# Reading the interface between a minibinder and Cu-Zn superoxide dismutase

The starting design is a helical minibinder of 89 residues that sits against strands and loops of a Cu-Zn superoxide dismutase from Aurantimonadaceae.

Target sequence: MKKLTLSALASVALLAAPALAQDDQTSAETTAAASEDTAGGDMQPMEVTMNAPDGSDRGTVTVTPTPNGLLLEAELTGLEPGEHGFHIHETGQCGEDFSAAGGHYNPTDMEHGYMTEGGPHAGDMPNFTAGEDGSATFAVFNPNLTVSDGDAPVMDDDGSAIMVHGGADDYESQPAGDAGDRVACGVIGGAE

Starting design: DEFERKAIERAFELIELFDNPEFLTRILEFKLRVHEHPLEAIIDFLIVLIQITKNPELRKELVEELRIVREKLKERLEEERRRHRRRRQ

A model of the two together, with the target as the first chain:
Amino acid sequence: MKKLTLSALASVALLAAPALAQDDQTSAETTAAASEDTAGGDMQPMEVTMNAPDGSDRGTVTVTPTPNGLLLEAELTGLEPGEHGFHIHETGQCGEDFSAAGGHYNPTDMEHGYMTEGGPHAGDMPNFTAGEDGSATFAVFNPNLTVSDGDAPVMDDDGSAIMVHGGADDYESQPAGDAGDRVACGVIGGAE
Amino acid sequence: DEFERKAIERAFELIELFDNPEFLTRILEFKLRVHEHPLEAIIDFLIVLIQITKNPELRKELVEELRIVREKLKERLEEERRRHRRRRQ
Repeated sequence: MKKLTLSALASVALLAAPALAQDDQTSAETTAAASEDTAGGDMQPMEVTMNAPDGSDRGTVTVTPTPNGLLLEAELTGLEPGEHGFHIHETGQCGEDFSAAGGHYNPTDMEHGYMTEGGPHAGDMPNFTAGEDGSATFAVFNPNLTVSDGDAPVMDDDGSAIMVHGGADDYESQPAGDAGDRVACGVIGGAE
Repeated sequence: DEFERKAIERAFELIELFDNPEFLTRILEFKLRVHEHPLEAIIDFLIVLIQITKNPELRKELVEELRIVREKLKERLEEERRRHRRRRQ
């Protein structure tokens, strides 16, 4: 009978609460590729215009907040073919040569890279590949970032920038994965 | 190709080591649909797993797989660039 075992059965169901929360996150994250799937009022997507240092258009990145991180959807153009590093930088300014963006966004005081035991930075993201026509379309889910809450908000007092590098991040070299020059930049949620 | 098929198969097998297999399956399937290069999708997925695992031994295994698949992707991208140059000549 279930009278005394009710607490055992109920406890098993209640102990699955993390799984229930993960199921909710699973639905939101897997379908968040389209902006119309972000129908929570204050969870609005942010479109970031990406530019080269000379101001030439390099495409867009759409940043969509989710309960468990940020989804970044990129449609980039004008890049050299091959792999490129892709990072969030600590200051919401690009400047002339993109040095005004500072280093990788690292409010949690970690080391660079997924291959480093003490990493990654909150602003670290996977490389992407530009095709022979210089275009790239991809999506990144970063569970370490948020818009305004938590330990790594991208809309902090000095903002954040999205950065594309000329070469690939090796996921290990300090402090930036030896990814080379900054070739495209855009400010999250702010002035271009 | 066979490396890509095995890498995909291993990625789906890795999901079983985590608490939320339905979520992770959907992420992997999504990445495989949107990335032009299947190995890039696998790399991106391994990176999600590295970031969410709390098991340091599993993290080390994931990093080793990441290293292997990334090296293979680099080889494939170089082959594609060589083939494109030949075709344009």

The binder's helix 2 meets the target strand around A139. Helix 3 stretches from target T129, past P126, to Y114 and N144. Helix 4 follows the target loop containing M115, passes Y171 and reaches E132.

All structures here are computed, and every verdict on binding is a prediction drawn from them, with nothing measured. Each variant is made from the incumbent, the best design so far, and compared with it. Mutations are always in the binder.

## Helix 2 and its flanking loops

Which tag fits the H35->F variant: better, worse or tie?

Prediction: Worse, by a wide margin. Binder H35, in the loop after helix 2, only grazes target F138 and A139. Phenylalanine settles against F138, but the binder shifts and its R81 loses a salt bridge to target E132. The aromatic contact may come at the expense of the wider fit.

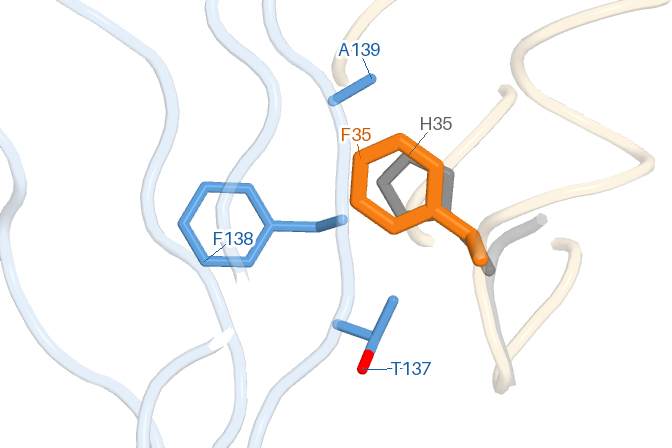
H35->F near target T137, F138 and A139, with the old side chain gray, the new one orange and target residues blue. In every panel, a dashed line is a polar contact in that particular model; the discussion ignores those that don't recur across predictions.

After N20->M, how well is the binder expected to bind?

Prediction: Probably far less well than before. Neither asparagine nor methionine makes a steady target contact from this loop position, so the contacts do not explain the drop.

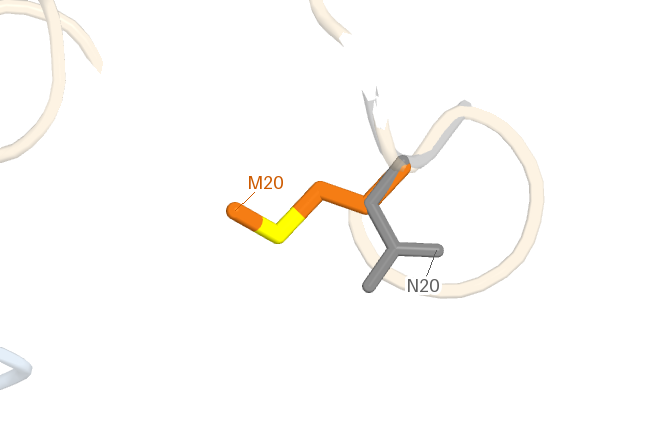
N20->M, with the old binder laid onto the new pose and no target residue close enough to draw.

What is the verdict on F23->D: tighter, looser or the same binding?

Prediction: Looser. Binder F23, in helix 2, has no stable partner in the starting design, and aspartate merely brushes target L14. The pose moves, parting binder F30 from target A139 and binder R81 from target E132. A small charged group in place of a hydrophobic ring may disturb how the helix sits.

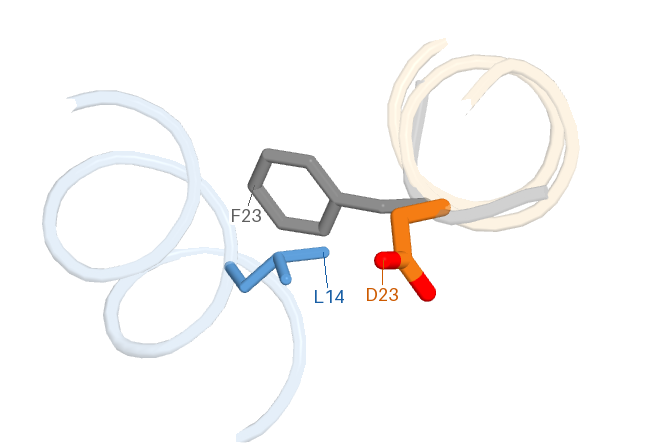
F23->D near target L14, with the old binder laid onto the new pose.

Does F30->Y damage binding to the target?

Prediction: It doesn't; binding improves. Binder F30, in helix 2, rests against target A139. Tyrosine keeps that contact, and its hydroxyl adds a hydrogen bond to target E73, a likely source of the gain. Binder V34 also meets target T137, although binder R81 loses its salt bridge to target E132. This variant becomes the incumbent.

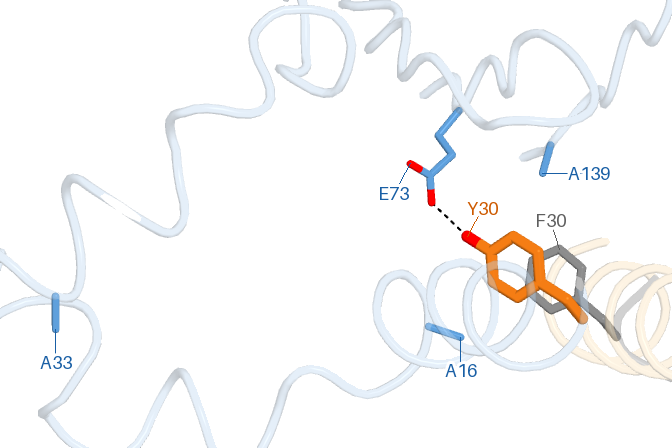
F30->Y with target A16, A33, E73 and A139.

Is the R26->F variant better, worse or a tie?

Prediction: A tie. Binder R26, in helix 2, lies against target A13, whereas phenylalanine finds no lasting partner. That contact appears to matter little, and the incumbent keeps R26.

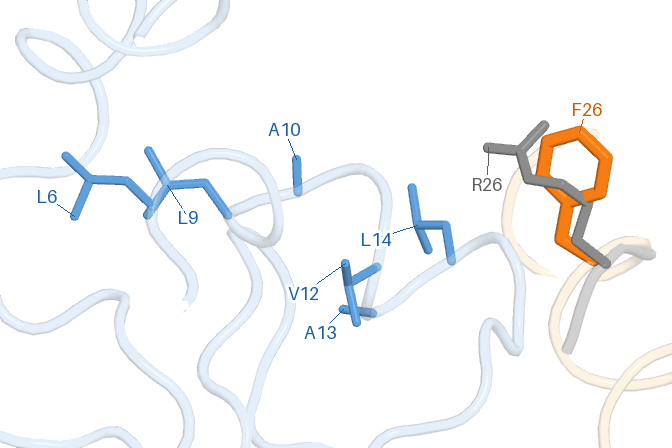
R26->F beside the target stretch from L6 to L14, including A13.

## Helices 3 and 4 against the target's loops

How well should the binder hold after Q51->K?

Prediction: Probably much less well. Binder Q51, in helix 3, fits against target Y114 and P143 and hydrogen-bonds to N144. With lysine, the binder cannot be placed reliably, so its new contacts are unknown. The site plausibly suits a neutral amide better than a longer, positively charged side chain.

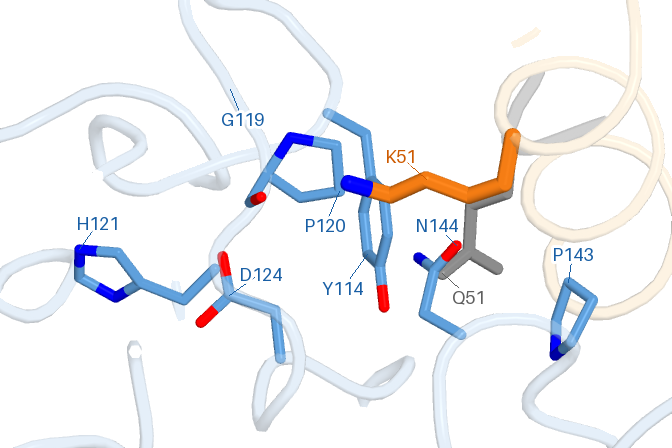
Q51->K laid onto the earlier design's pose, near target Y114, P120, P143 and N144.

Does E40->D make binding tighter, looser or the same?

Prediction: Much looser. Binder E40, in helix 3, leans on target F128 and hydrogen-bonds to the backbone and side chain of T129. Aspartate keeps those bonds but loses F128. The pose shifts: binder R70 and L73 gain contact with target E83, while binder F23 leaves target N68 and F141, and binder V34 leaves target T137. Reaching T129 with a shorter side chain may pull helix 2 out of place.

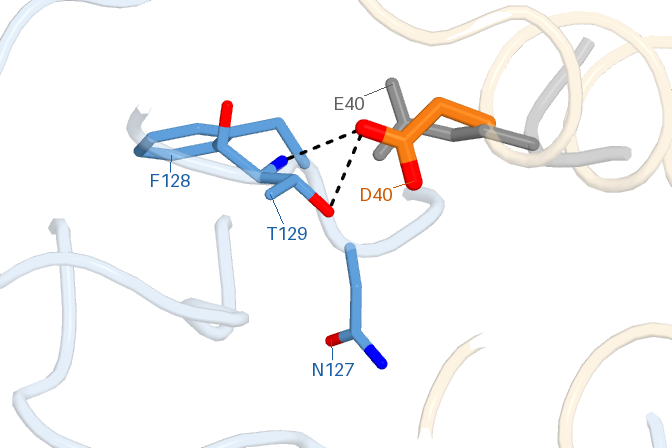
E40->D with target N127, F128 and T129.

Is I43->F harmful to binding?

Prediction: It is; binding suffers. Binder I43, in helix 3, only skims target Y171, while phenylalanine presses against M115, P126 and Y171. The binder moves, and its R70 gains a salt bridge to target E83. However, binder I47 loses target Y171, and binder R59 and R70 lose their hydrogen bonds to the target backbone at T116 and D169, respectively. The ring seems to act as a wedge, displacing established contacts.

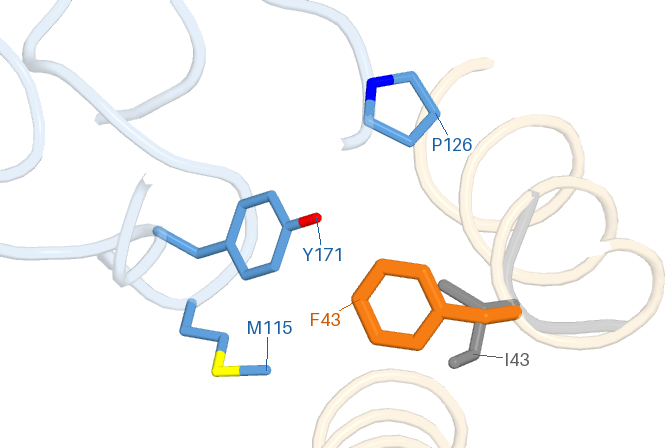
I43->F among target M115, P126 and Y171, with the old binder laid onto the new pose.

Better, worse or tie: which describes L77->Q?

Prediction: Far worse. Binder L77, in helix 4, nestles against target E83 and T129, while glutamine scarcely reaches T129. In the shifted pose, binder V34 loses target T137, and binder E40 loses both target F128 and its bond to the T129 backbone. Leucine may help steady the patch that E40 uses. The incumbent still carries F30->Y alone.

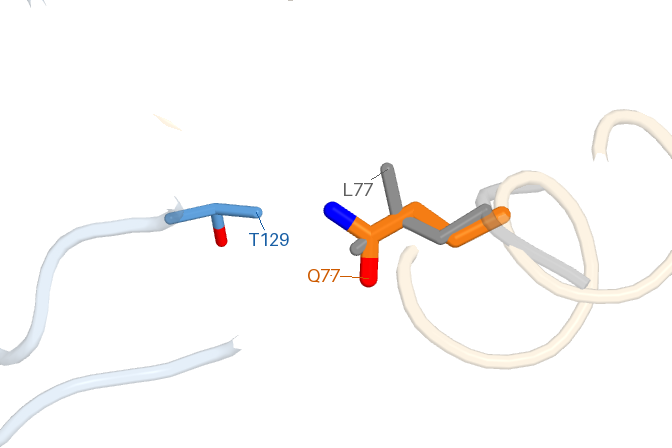
L77->Q near target T129, with the old binder laid onto the new pose.

## Helix 2, the loop before it and the near end of helix 4

With Y30->H in place, how well is the binder likely to bind?

Prediction: Probably about as well as before. Histidine gives up tyrosine's contact with target A139 but preserves the hydrogen bond to target E73. Since the original phenylalanine had the A139 contact without the bond, this suggests that the bond is the more valuable feature. The incumbent retains Y30.

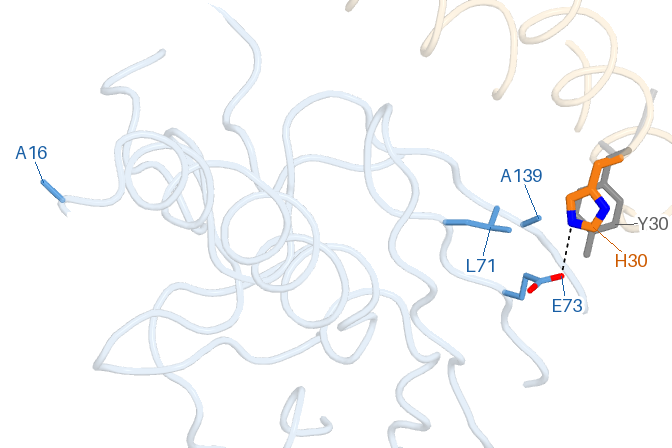
Y30->H with target A16, L71, E73 and A139.

What is the call on R33->E: tighter, looser or the same?

Prediction: About the same. Neither side chain engages the target steadily from this helix 2 position, which may be why reversing the charge is tolerated. The mutation is not carried forward.

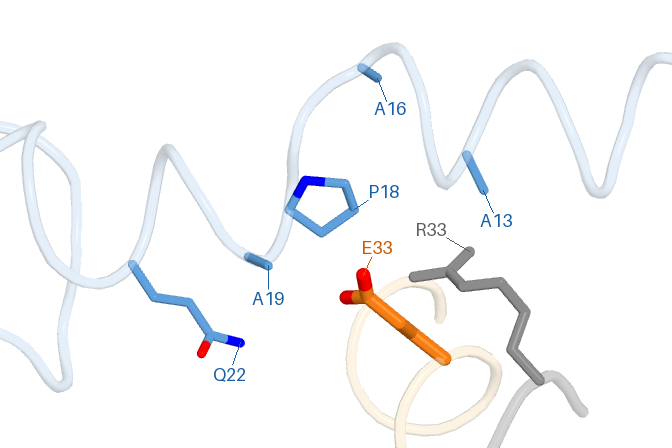
R33->E with target A13, A16, P18, A19 and Q22.

Does R59->P impair binding?

Prediction: It does, severely. Binder R59, in helix 4, hydrogen-bonds to the target backbone at Y114, T116 and G119. The proline variant yields no trustworthy placement on the target. Proline cannot donate those bonds and also tends to disrupt helices, and either effect could account for the loss.

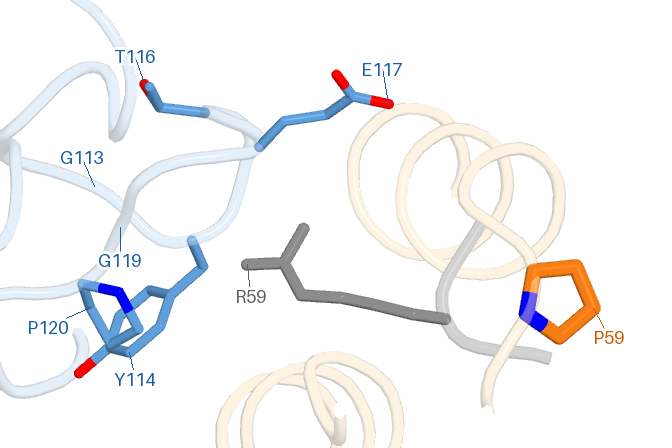
R59->P laid onto the earlier design's pose, beside the target loop containing Y114, T116 and G119.

How well does the binder fare after N20->M, now that the incumbent carries Y30?

Prediction: Probably about as well as the incumbent, which stays. Binder N20 lightly touches target L9 and N68, and methionine keeps only the faint N68 contact as the pose shifts. The same mutation does far worse in the starting design, so its effect appears to depend on the background, though the contacts do not show why.

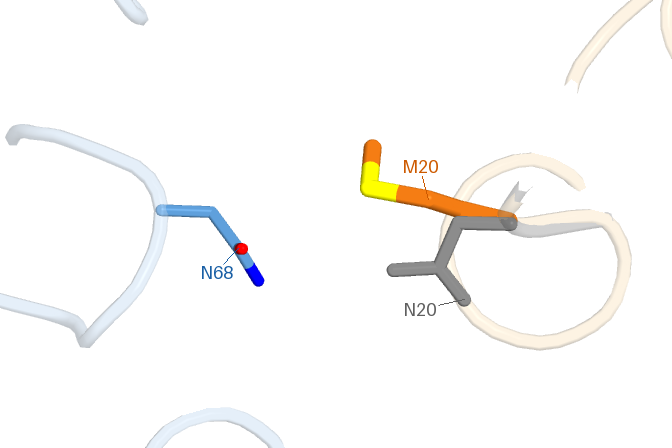
N20->M near target N68, with the old binder laid onto the new pose.

## Around target A139 and T129

After K31->Q, what binding can be expected?

Prediction: Probably better than before. Both lysine and glutamine hydrogen-bond from helix 2 to the backbone of target A139. Elsewhere, binder Y30 now also rests against target E73 and binder R81 regains its salt bridge to target E132, while binder R67 loses one to target E172. A neutral amide may be easier to bury beside the strand than a charge, although the local contacts alone do not explain the gain. This variant becomes the incumbent.

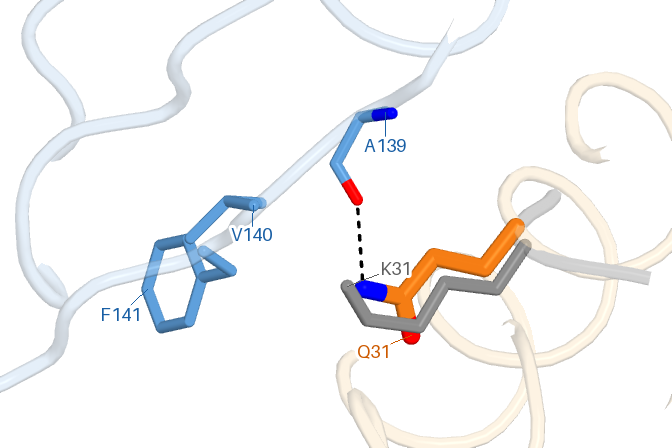
K31->Q with target A139, V140 and F141.

Is binding tighter, looser or unchanged with E40->W?

Prediction: Looser. Tryptophan spreads over target F128, T129 and F138 but drops glutamate's hydrogen bonds to T129. Binder Y30 gains target L71, and binder R70 pairs with target E83. Meanwhile, binder Q31, V34 and R81 lose their respective links to target A139, T137 and E132. Added bulk apparently cannot replace the polar anchor, and together with the aspartate variant, this suggests that both reach and hydrogen bonding matter.

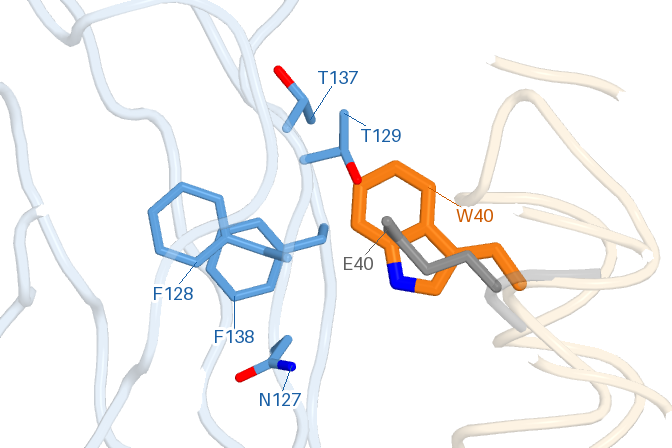
E40->W with target N127, F128, T129, T137 and F138.

Does L77->S weaken binding to the target?

Prediction: It does; binding suffers. Serine loses leucine's contacts with target E83 and T129. Binder E40 also leaves target F128, and binder R81 and H84 both release target E132. A small polar side chain seems unable to hold this part of helix 4 in place.

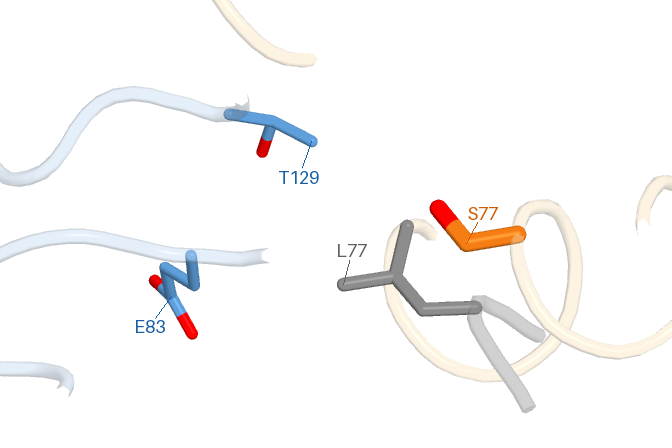
L77->S with target E83 and T129.

How should the L77->A variant be tagged: better, worse or tie?

Prediction: Worse. Alanine likewise makes no lasting contact with target E83 or T129, and binder R81 and H84 again lose target E132. Because alanine is nonpolar and favors helices, polarity alone is unlikely to explain the losses at this position. Taken with glutamine and serine, it points to a need for both size and hydrophobic character.

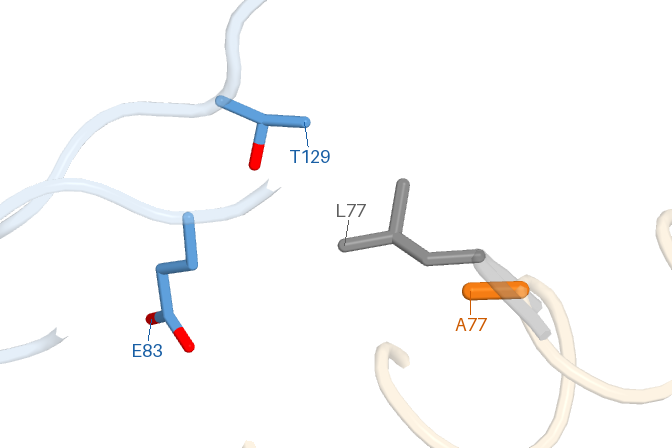
L77->A with target E83 and T129.

## The interface as a whole

The best design overall carries F30->Y + K31->Q. It is predicted to bind far better than the starting design, and its interface is modeled with confidence.

Final design: DEFERKAIERAFELIELFDNPEFLTRILEYQLRVHEHPLEAIIDFLIVLIQITKNPELRKELVEELRIVREKLKERLEEERRRHRRRRQ

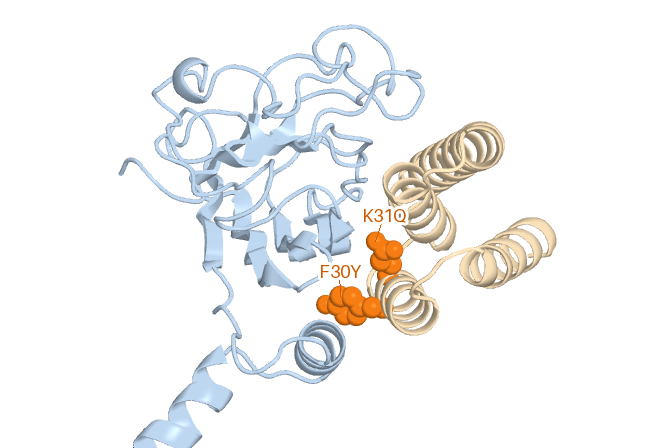
The whole final complex, with the target pale blue, the binder pale orange and the side chains changed by F30->Y + K31->Q as orange spheres.

Along the target's strands, the predictions favor a ring at binder position 30 that can hydrogen-bond to target E73, with tyrosine and histidine about equal. At position 31, they prefer glutamine to lysine against the backbone of target A139.

Across the target's loops, they favor glutamate at binder position 40 for target T129, glutamine at 51 for target Y114, P143 and N144, arginine at 59 for the target backbone around T116, and leucine at 77 against target E83 and T129. Binder I47, V63 and L66 supply nonpolar contacts around target Y114 and M115, although no variant tests them.

The predictions argue against large aromatics at binder positions 40 and 43 and against phenylalanine at 35, where added local contact comes with losses elsewhere. They also disfavor aspartate at 23 or 40, lysine at 51, proline at 59, and small or polar residues at 77. Positions 26 and 33 tolerate the mutations tried, while methionine at 20 is neutral at best. Overall, the predictions favor modest polar refinements on helix 2 that leave the anchors on helices 3 and 4 in place.